Researcher: This site asks a binder to cover strands and loops where charged and hydrogen-bonding groups lie among nonpolar side chains, and any polar group that gives up its water needs a new partner. The target is a CGCGG family rSAM-modified RiPP protein from Haloprofundus.

Its sequence is: MTSVTHDEVESITDRVHHNSWSANLEKPQHAADRELVVAQAKDAVEHTASDHHVNLVTHGDHGHPETYLFAELEAAFGNDATWEYVEQCGCGGHVTRVHVQ

The starting design, a helical minibinder of 94 residues, is: HKRLMTKKDIEYLRKELERLYRLIKEAKKKGDKKALRKYIRQMQRLLRYFQKNYGDKDAFYDVIDELDDHAQRMVYRVLSYDTEEELDAFAERL

In silico complex, binder last:
Amino acid sequence: MTSVTHDEVESITDRVHHNSWSANLEKPQHAADRELVVAQAKDAVEHTASDHHVNLVTHGDHGHPETYLFAELEAAFGNDATWEYVEQCGCGGHVTRVHVQ
Amino acid sequence: HKRLMTKKDIEYLRKELERLYRLIKEAKKKGDKKALRKYIRQMQRLLRYFQKNYGDKDAFYDVIDELDDHAQRMVYRVLSYDTEEELDAFAERL
């Protein structure tokens, strides 16, 4: 399944997370669609309560998230969140930790 | 009608998730793909059991969200797969 239009993306979670959590963005559909990764990363941040974080685990096929994801996070959440790169997992996914203020 | 998680249920879930994560980590270090698939399937079955038999979503996710970071990430990966085929493919990539 490819992504819907960039205005309507299936949510990565069915709840607002009131503690820190992790979003898996390295499934096969994410490998095929970087735009889906970006859209669901934003959705994951939007479903994270203030004073908590979400680990965005992005598919390694899109390279380091600083090249495509960080600008999108700045545009959407620059006043409401901070983030740092954590590591590349053994599975090849890259971990960006987003702290919601 | 689903029951609420008791303190014993919460402690059991946390301890089992931590135990299974350690076993997964050891199996990955040894390159033991058969053991890796086994423990990942056991983790999924444990998670699905609690989701099916308890109506206490908040307690369930609180346990997961309080795990050590690496264990938490593994649990959310396992939760993200809907079929055993997808889960086995994930295990092969580890």
């Amino acid at each position: 399944m490819t992504s819907v239009t960039h205005d309507e993306v299936e949510s990565i979670t069915d709840r607002v997370h009131h503690n820190s959590w992790s979003a898996n963005l390295e499934k096969p559909q994410h490998a095929a669609d970087r735009e889906l990764v970006v859209a669901q990363a934003k959705d994951a941040v939007e479903h994270t309560a203030s004073d908590h974080h979400v680990n965005l685990v992005t598919h390694g096929d899109h390279g380091h998230p600083e090249t495509y994801l960080f600008a999108e996070l700045e545009a959407a959440f620059g006043n409401d969140a901070t983030w740092e790169y954590v590591e590349q997992c053994g599975c090849g996914g890259h971990v960006t930790r987003v702290h919601v203020q | 009608h689903k029951r609420l998680m008791t303190k014993k249920d919460i402690e059991y879930l946390r301890k089992e998730l931590e135990r299974l994560y350690r076993l997964i980590k050891e199996a990955k270090k040894k390159g033991d793909k058969k053991a890796l698939r086994k423990y990942i399937r056991q983790m999924q079955r444990l998670l699905r059991y609690f989701q099916k038999n308890y109506g206490d979503k908040d307690a369930f996710y609180d346990v997961i969200d309080e795990l050590d970071d690496h264990a938490q990430r593994m649990v959310y990966r396992v939760l993200s797969y809907d079929t055993e085929e997808e889960l086995d493919a994930f295990a092969e990539r580890l």

Modeller: All structures and binding effects here come from computed models of the complex, not from measurements. The binder starts with its third helix against the target loop around Arg15 and Asn19, and its fourth across the strands carrying target Trp21, Ser22, Asn55, Glu87 and Arg97.

Researcher: In the first trial, how does Glu66 to Phe in the binder change affinity for the target?

Modeller: It is predicted to leave it about unchanged. Neither side chain at this third-helix position keeps hold of the target. Binder Tyr81 picks up a hydrogen bond to target Asn24, to no evident benefit, so the starting design remains the running best.

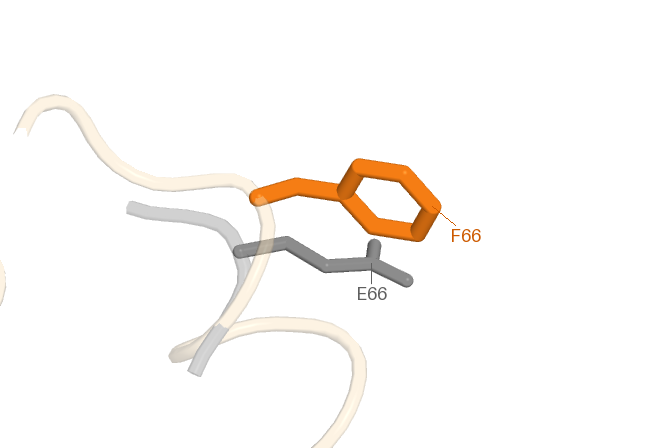
Glu66 to Phe is shown with the old side chain gray and the new one orange; target residues, blue in close-ups, are too distant to appear. Only one of the repeated predictions is pictured each time, with dashes for its possible hydrogen bonds; the text counts only contacts that most of the models share.

Researcher: Relative to the running best, would Tyr76 to Thr be expected to raise or lower binding?

Modeller: Lower it, most likely. From the fourth helix, the tyrosine lies against target His17, Trp21 and Ser22, whereas threonine reaches only Ser22. The lost coverage probably outweighs a new hydrogen bond from binder Arg93 to the backbone of target Cys91.

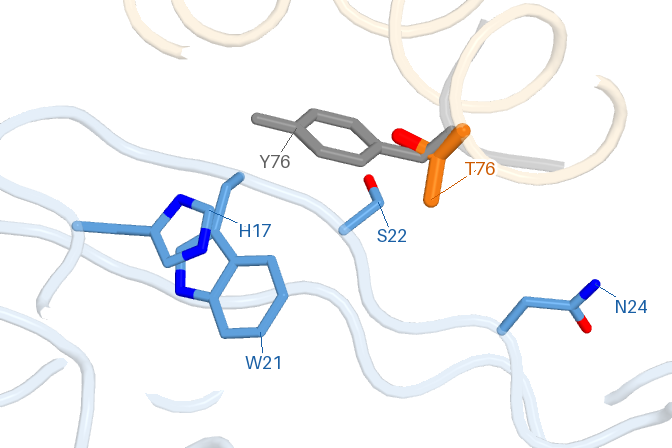
Tyr76 to Thr is shown with target His17, Trp21, Ser22 and Asn24.

Researcher: Is the combination of His70 to Phe, Arg73 to Tyr and Arg93 to Gln a gain, a loss or neutral?

Modeller: A large predicted loss. Arg73, on the fourth helix, normally rests on target Asn55 and Val95 and forms a salt bridge with Glu87, while binder His70 and Arg93 only graze the target. The variant cannot be placed reliably. Losing Arg73 is a plausible cause, but this trial does not isolate it.

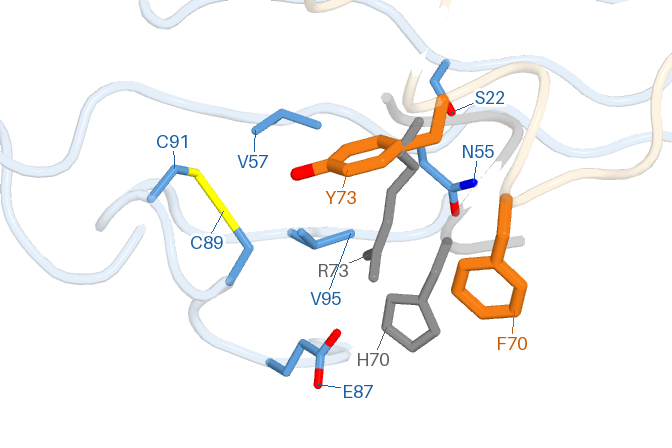
Arg73 to Tyr and His70 to Phe appear with target Asn55, Glu87 and Val95.

Researcher: How do Asp62 to Asn, Asp65 to Glu and Asp69 to Ala together change affinity?

Modeller: They are predicted to lower it. On the third helix, Asn62 keeps the hydrogen bond to target Asn19, and Glu65 reaches target His17, Asn19 and Trp21. On the fourth, alanine gives up the aspartate's hydrogen bond to target Asn55 and salt bridge with Arg97, and binder Arg73 also leaves Asn55. That makes position 69 the likeliest source of the loss.

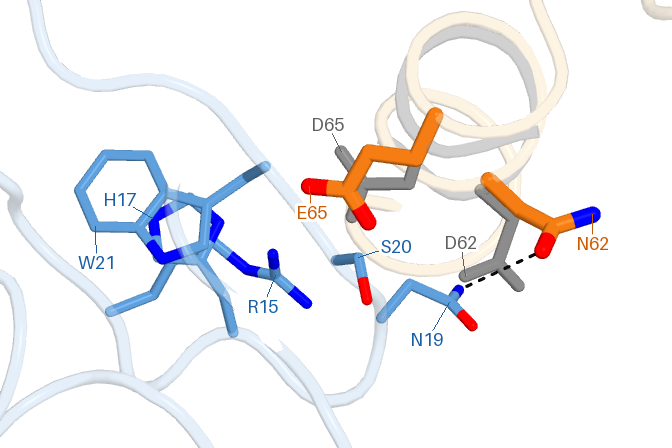
Asp65 to Glu and Asp62 to Asn appear with target His17, Asn19, Ser20 and Trp21.

Researcher: Would Leu94 to Val be expected to raise or lower binding?

Modeller: Neither; modelled binding stays about the same. This is the binder's last residue, and either side chain merely brushes target Cys91, so little seems to be at stake.

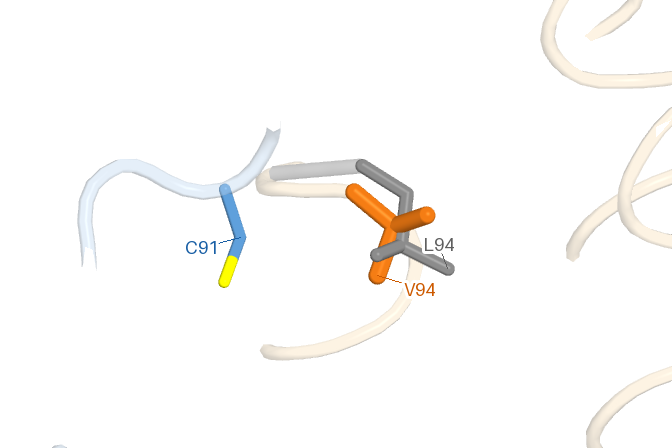
Leu94 to Val is shown beside target Cys91.

Researcher: How would you label Lys57 to Tyr with Asp69 to Ala and Arg73 to Leu?

Modeller: A predicted loss. The original residues form salt bridges with target Asp14, Arg97 and Glu87, respectively, and the replacements are all uncharged. Lost charge pairing is a reasonable inference, though there is no dependable model of this complex and no way to divide the blame.

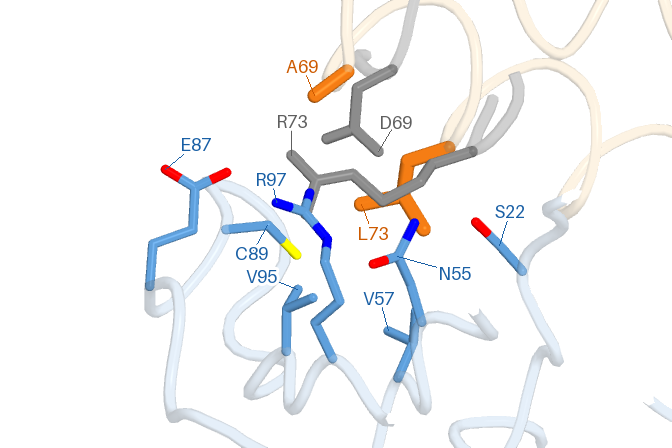
Arg73 to Leu and Asp69 to Ala appear with target Asn55, Glu87, Val95 and Arg97.

Researcher: What do Lys28 to Tyr, Asp65 to Lys and Arg77 to Trp do to affinity?

Modeller: They lower it sharply in the predictions. Beforehand, Lys28 on the first helix skims target Gly90 and Cys91, Asp65 sits against target Asn19 and Ser20, and Arg77 pairs with target Glu26. Afterwards, no convincing bound arrangement emerges. The charge reversal or the added bulk could be responsible.

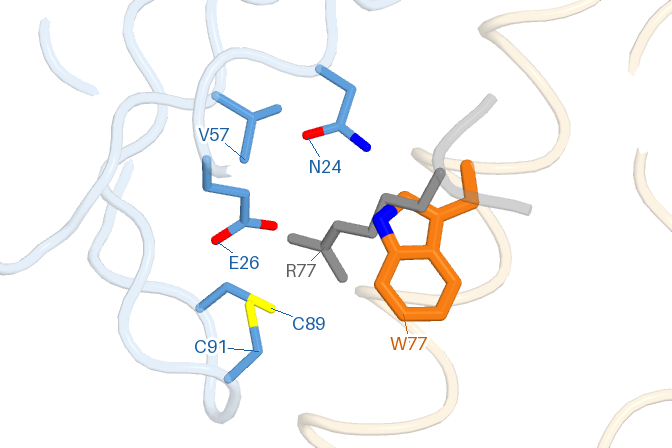
Arg77 to Trp is shown with target Asn24, Glu26 and Cys89.

Researcher: Against the running best, should Arg77 to Ser raise or lower binding?

Modeller: Raise it, according to the models. This fourth-helix arginine lies against target Asn24 and Cys89 and forms a salt bridge with Glu26, while serine hardly reaches the target. Elsewhere, binder His70 gains a hydrogen bond to target Glu87, binder Tyr81 bonds to target Asn24, and binder Leu94 settles against target Cys91. A small residue may let the surrounding surface fit better. Ser77 is carried forward in the new running best.

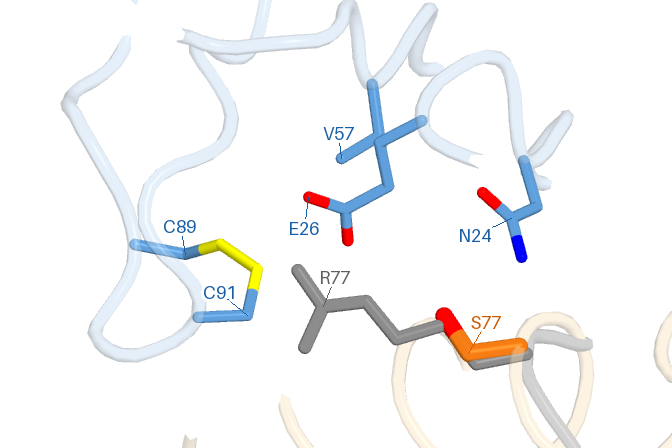
Arg77 to Ser is shown with target Asn24, Glu26 and Cys89.

Researcher: Is Tyr61 to Trp a gain, a loss or neutral?

Modeller: A predicted loss. Either ring on the third helix leans against target Arg15, so the contacts do not explain the difference.

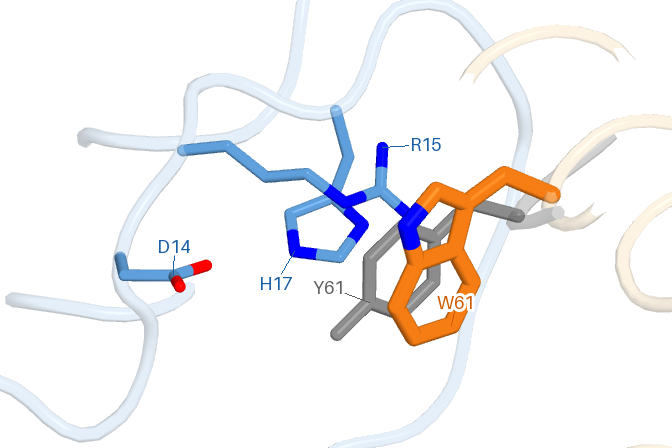
Tyr61 to Trp appears with target Asp14, Arg15 and His17.

Researcher: How does Phe90 to Arg change affinity?

Modeller: It is expected to lower it. The fifth-helix phenylalanine has only glancing contact with target Glu26 and Cys91, whereas arginine forms a salt bridge with the former and rests on the latter. Those contacts look helpful and do not account for the result. Perhaps the phenylalanine supports the binder's own fold.

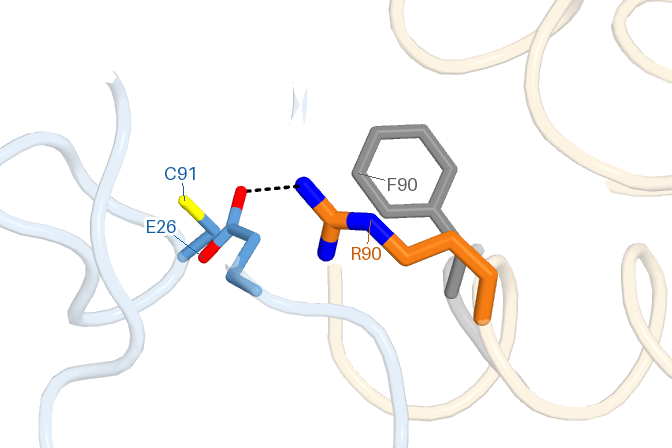
Phe90 to Arg appears with target Glu26 and Cys91.

Researcher: Would Asp65 to Glu, His70 to Arg and Gln72 to Asn together raise or lower binding?

Modeller: Raise it greatly, by prediction. Glu65 keeps contact with target Asn19 and extends to Ser20, hydrogen bonding to its backbone. On the fourth helix, Arg70 turns a hydrogen bond with target Glu87 into a salt bridge, and the shorter Asn72 keeps its bond to target Ser22 while releasing Ser20 and Trp21.

Binder Tyr61 now also meets target Asn19, and binder Arg73 meets target Ser22. In exchange, binder Lys57 and Asp58 lose their salt bridges to target Asp14 and Arg15, and binder Tyr76 leaves target His17. Better reach and charge pairing may explain the gain, but this trial credits no single mutation. All three join Ser77 in the running best.

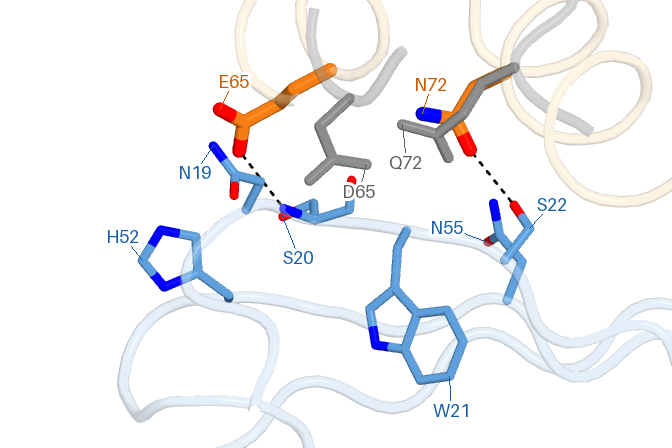
Gln72 to Asn and Asp65 to Glu are shown with target Asn19, Ser20, Trp21 and Ser22.

Researcher: Which label fits Tyr76 to Asp?

Modeller: A large predicted loss. Aspartate stays against target Ser22 and hydrogen bonds to its backbone, but abandons Trp21. Binder Glu65 also trades its bond to target Ser20 for contacts with Arg15, His17 and Trp21. As with threonine, a small polar group seems a poor substitute for a ring against the target's tryptophan.

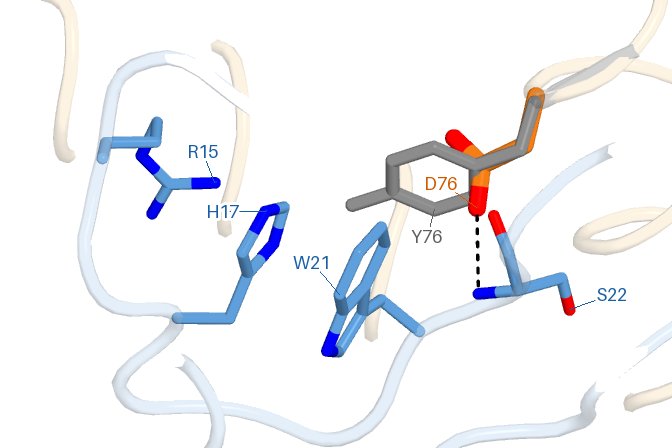
Tyr76 to Asp is shown with target Arg15, His17, Trp21 and Ser22.

Researcher: What does Glu65 to Phe do to affinity?

Modeller: Computed affinity falls steeply. The ring still lies against target Asn19 and Ser20, but cannot make the glutamate's hydrogen bond to the Ser20 backbone, and binder Tyr61 slips off Asn19. This loop appears to need a polar partner as well as coverage.

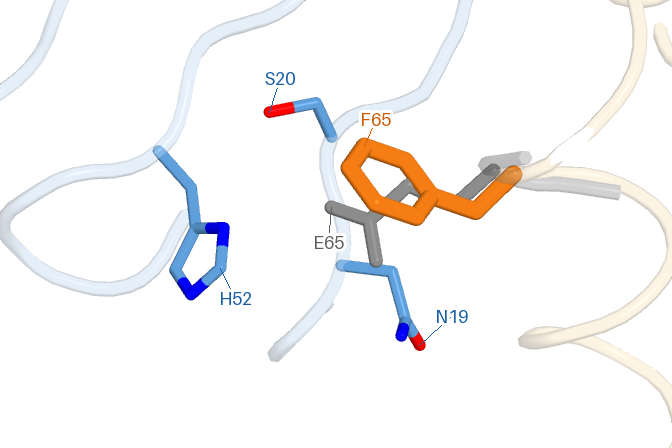
Glu65 to Phe appears with target Asn19, Ser20 and His52.

Researcher: Relative to the running best, would Asp62 to Glu, Arg70 to Met and Tyr76 to Phe raise or lower binding?

Modeller: They are expected to lower it greatly. Glu62 loses the hydrogen bond to target Asn19, and neutral Met70 cannot form a salt bridge with target Glu87. Binder Glu65 loses its bond to target Ser20 too, although the salt bridges of binder Lys57 and Asp58 return. Phe76 still covers target Trp21 and Ser22, which points toward the other mutations without proving the tyrosine hydroxyl dispensable.

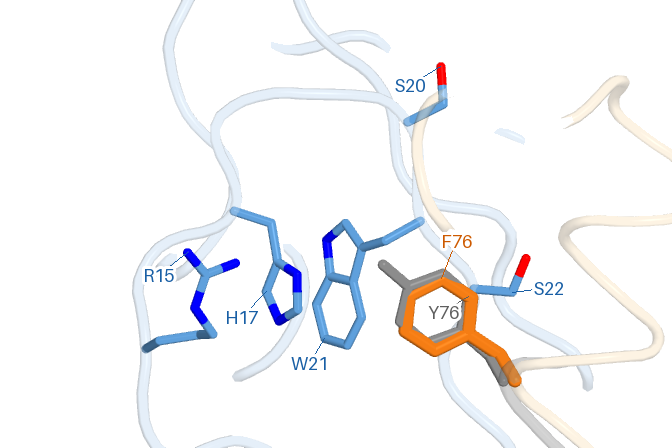
Tyr76 to Phe appears with target His17, Trp21 and Ser22.

Researcher: Gain, loss or neutral for Asp69 to Trp, Tyr81 to Trp and Arg93 to Gly?

Modeller: A large loss in the models. Trp69 lies against target Asn55, Val86 and Arg97 without the aspartate's hydrogen bond or salt bridge. Trp81, in the loop after the fourth helix, stays on target Lys27 but drops the bond to Asn24, while binder position 93 remains peripheral. The binder shifts, and its Asp62 and Glu65 lose their bonds to target Asn19 and Ser20. Bulky rings may be unseating the polar network, though the individual effects are unresolved.

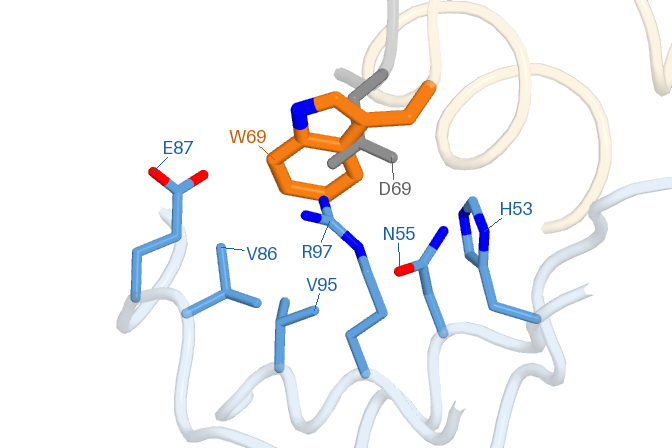
Asp69 to Trp is shown with target Asn55, Val86 and Arg97.

Researcher: How does taking Glu65 back to Asp change affinity?

Modeller: It is predicted to lower it. Aspartate still touches target Asn19 and Ser20, but the hydrogen bond to Ser20 now comes from the binder's backbone, and binder Tyr61 loses Asn19. Renewed contacts with target Asp14 and His17 do not compensate. This reversal isolates a contribution from Glu65, probably through the reach of its extra methylene group.

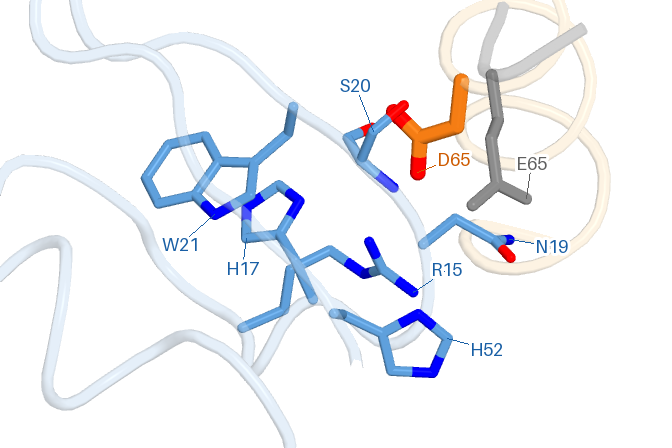
Glu65 to Asp is shown with target His17, Asn19 and Ser20.

Researcher: Would returning Ser77 to Arg be expected to raise or lower binding?

Modeller: Lower it, most likely. Arginine again rests on target Asn24 and pairs with Glu26, so the contacts alone do not explain the drop. Confining and desolvating a long charged side chain may cost more than that salt bridge repays.

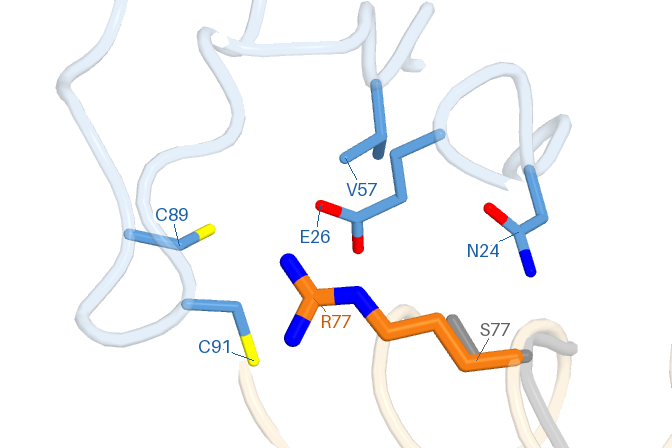
Ser77 to Arg appears with target Asn24, Glu26 and Cys89.

Researcher: How would you label Arg73 to Phe?

Modeller: A large predicted loss. Phenylalanine keeps target Ser22 and finds Asn24 and Val57, but gives up Asn55, Val95 and the salt bridge with Glu87. Binder Asp69 also loses its hydrogen bond to target Asn55. The arginine's combination of length and charge apparently outweighs any repulsion from nearby target Arg97.

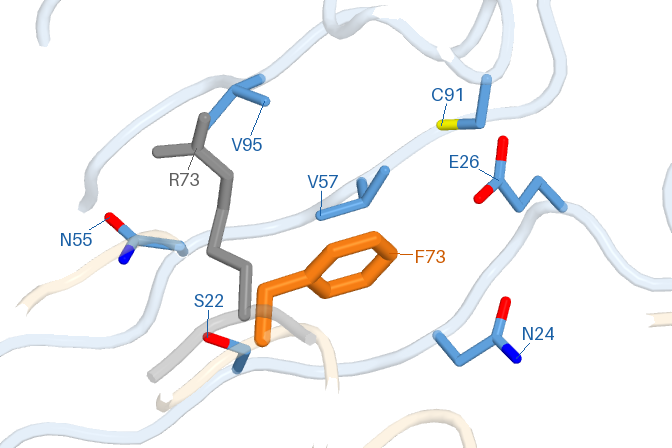
Arg73 to Phe appears with target Ser22, Asn24, Asn55, Val57 and Val95.

Researcher: Which design is best overall?

Modeller: The one carrying Asp65 to Glu, His70 to Arg, Gln72 to Asn and Arg77 to Ser. It is predicted to bind far better than the starting design, and its interface is modelled with confidence.

Its sequence is: HKRLMTKKDIEYLRKELERLYRLIKEAKKKGDKKALRKYIRQMQRLLRYFQKNYGDKDAFYDVIEELDDRANRMVYSVLSYDTEEELDAFAERL

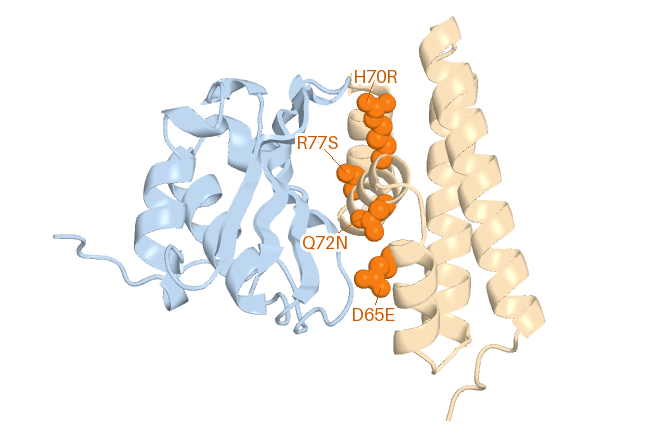
The whole final complex is shown with the target pale blue, the binder pale orange and the side chains that differ from the start as orange spheres.

Researcher: What does this target want from a binder?

Modeller: Across the strands, the predictions favor matched charges on the fourth helix: Asp69 facing target Asn55 and Arg97, with Arg70 and Arg73 facing target Glu87. The case is firmest for Arg73, because positions 69 and 70 change only alongside others. They also favor an aromatic ring at 76 against target Trp21, and a small serine over arginine at 77.

Along the target loop, they favor Glu65, which is long and polar enough to bond to the backbone of target Ser20, and tyrosine over tryptophan at 61 against target Arg15. Hydrogen bonds from binder Asp62 to target Asn19, binder Asn72 to target Ser22, and binder Ser80 and Tyr81 to target Asn24 complete the interface, though their separate worth is unknown.

The predictions argue against small polar residues at 76, phenylalanine at 65 or 73, and probably removing the charge at 69. They also discourage adding salt bridges for their own sake, since arginine at either 77 or 90 pairs with target Glu26 and still lowers modelled binding.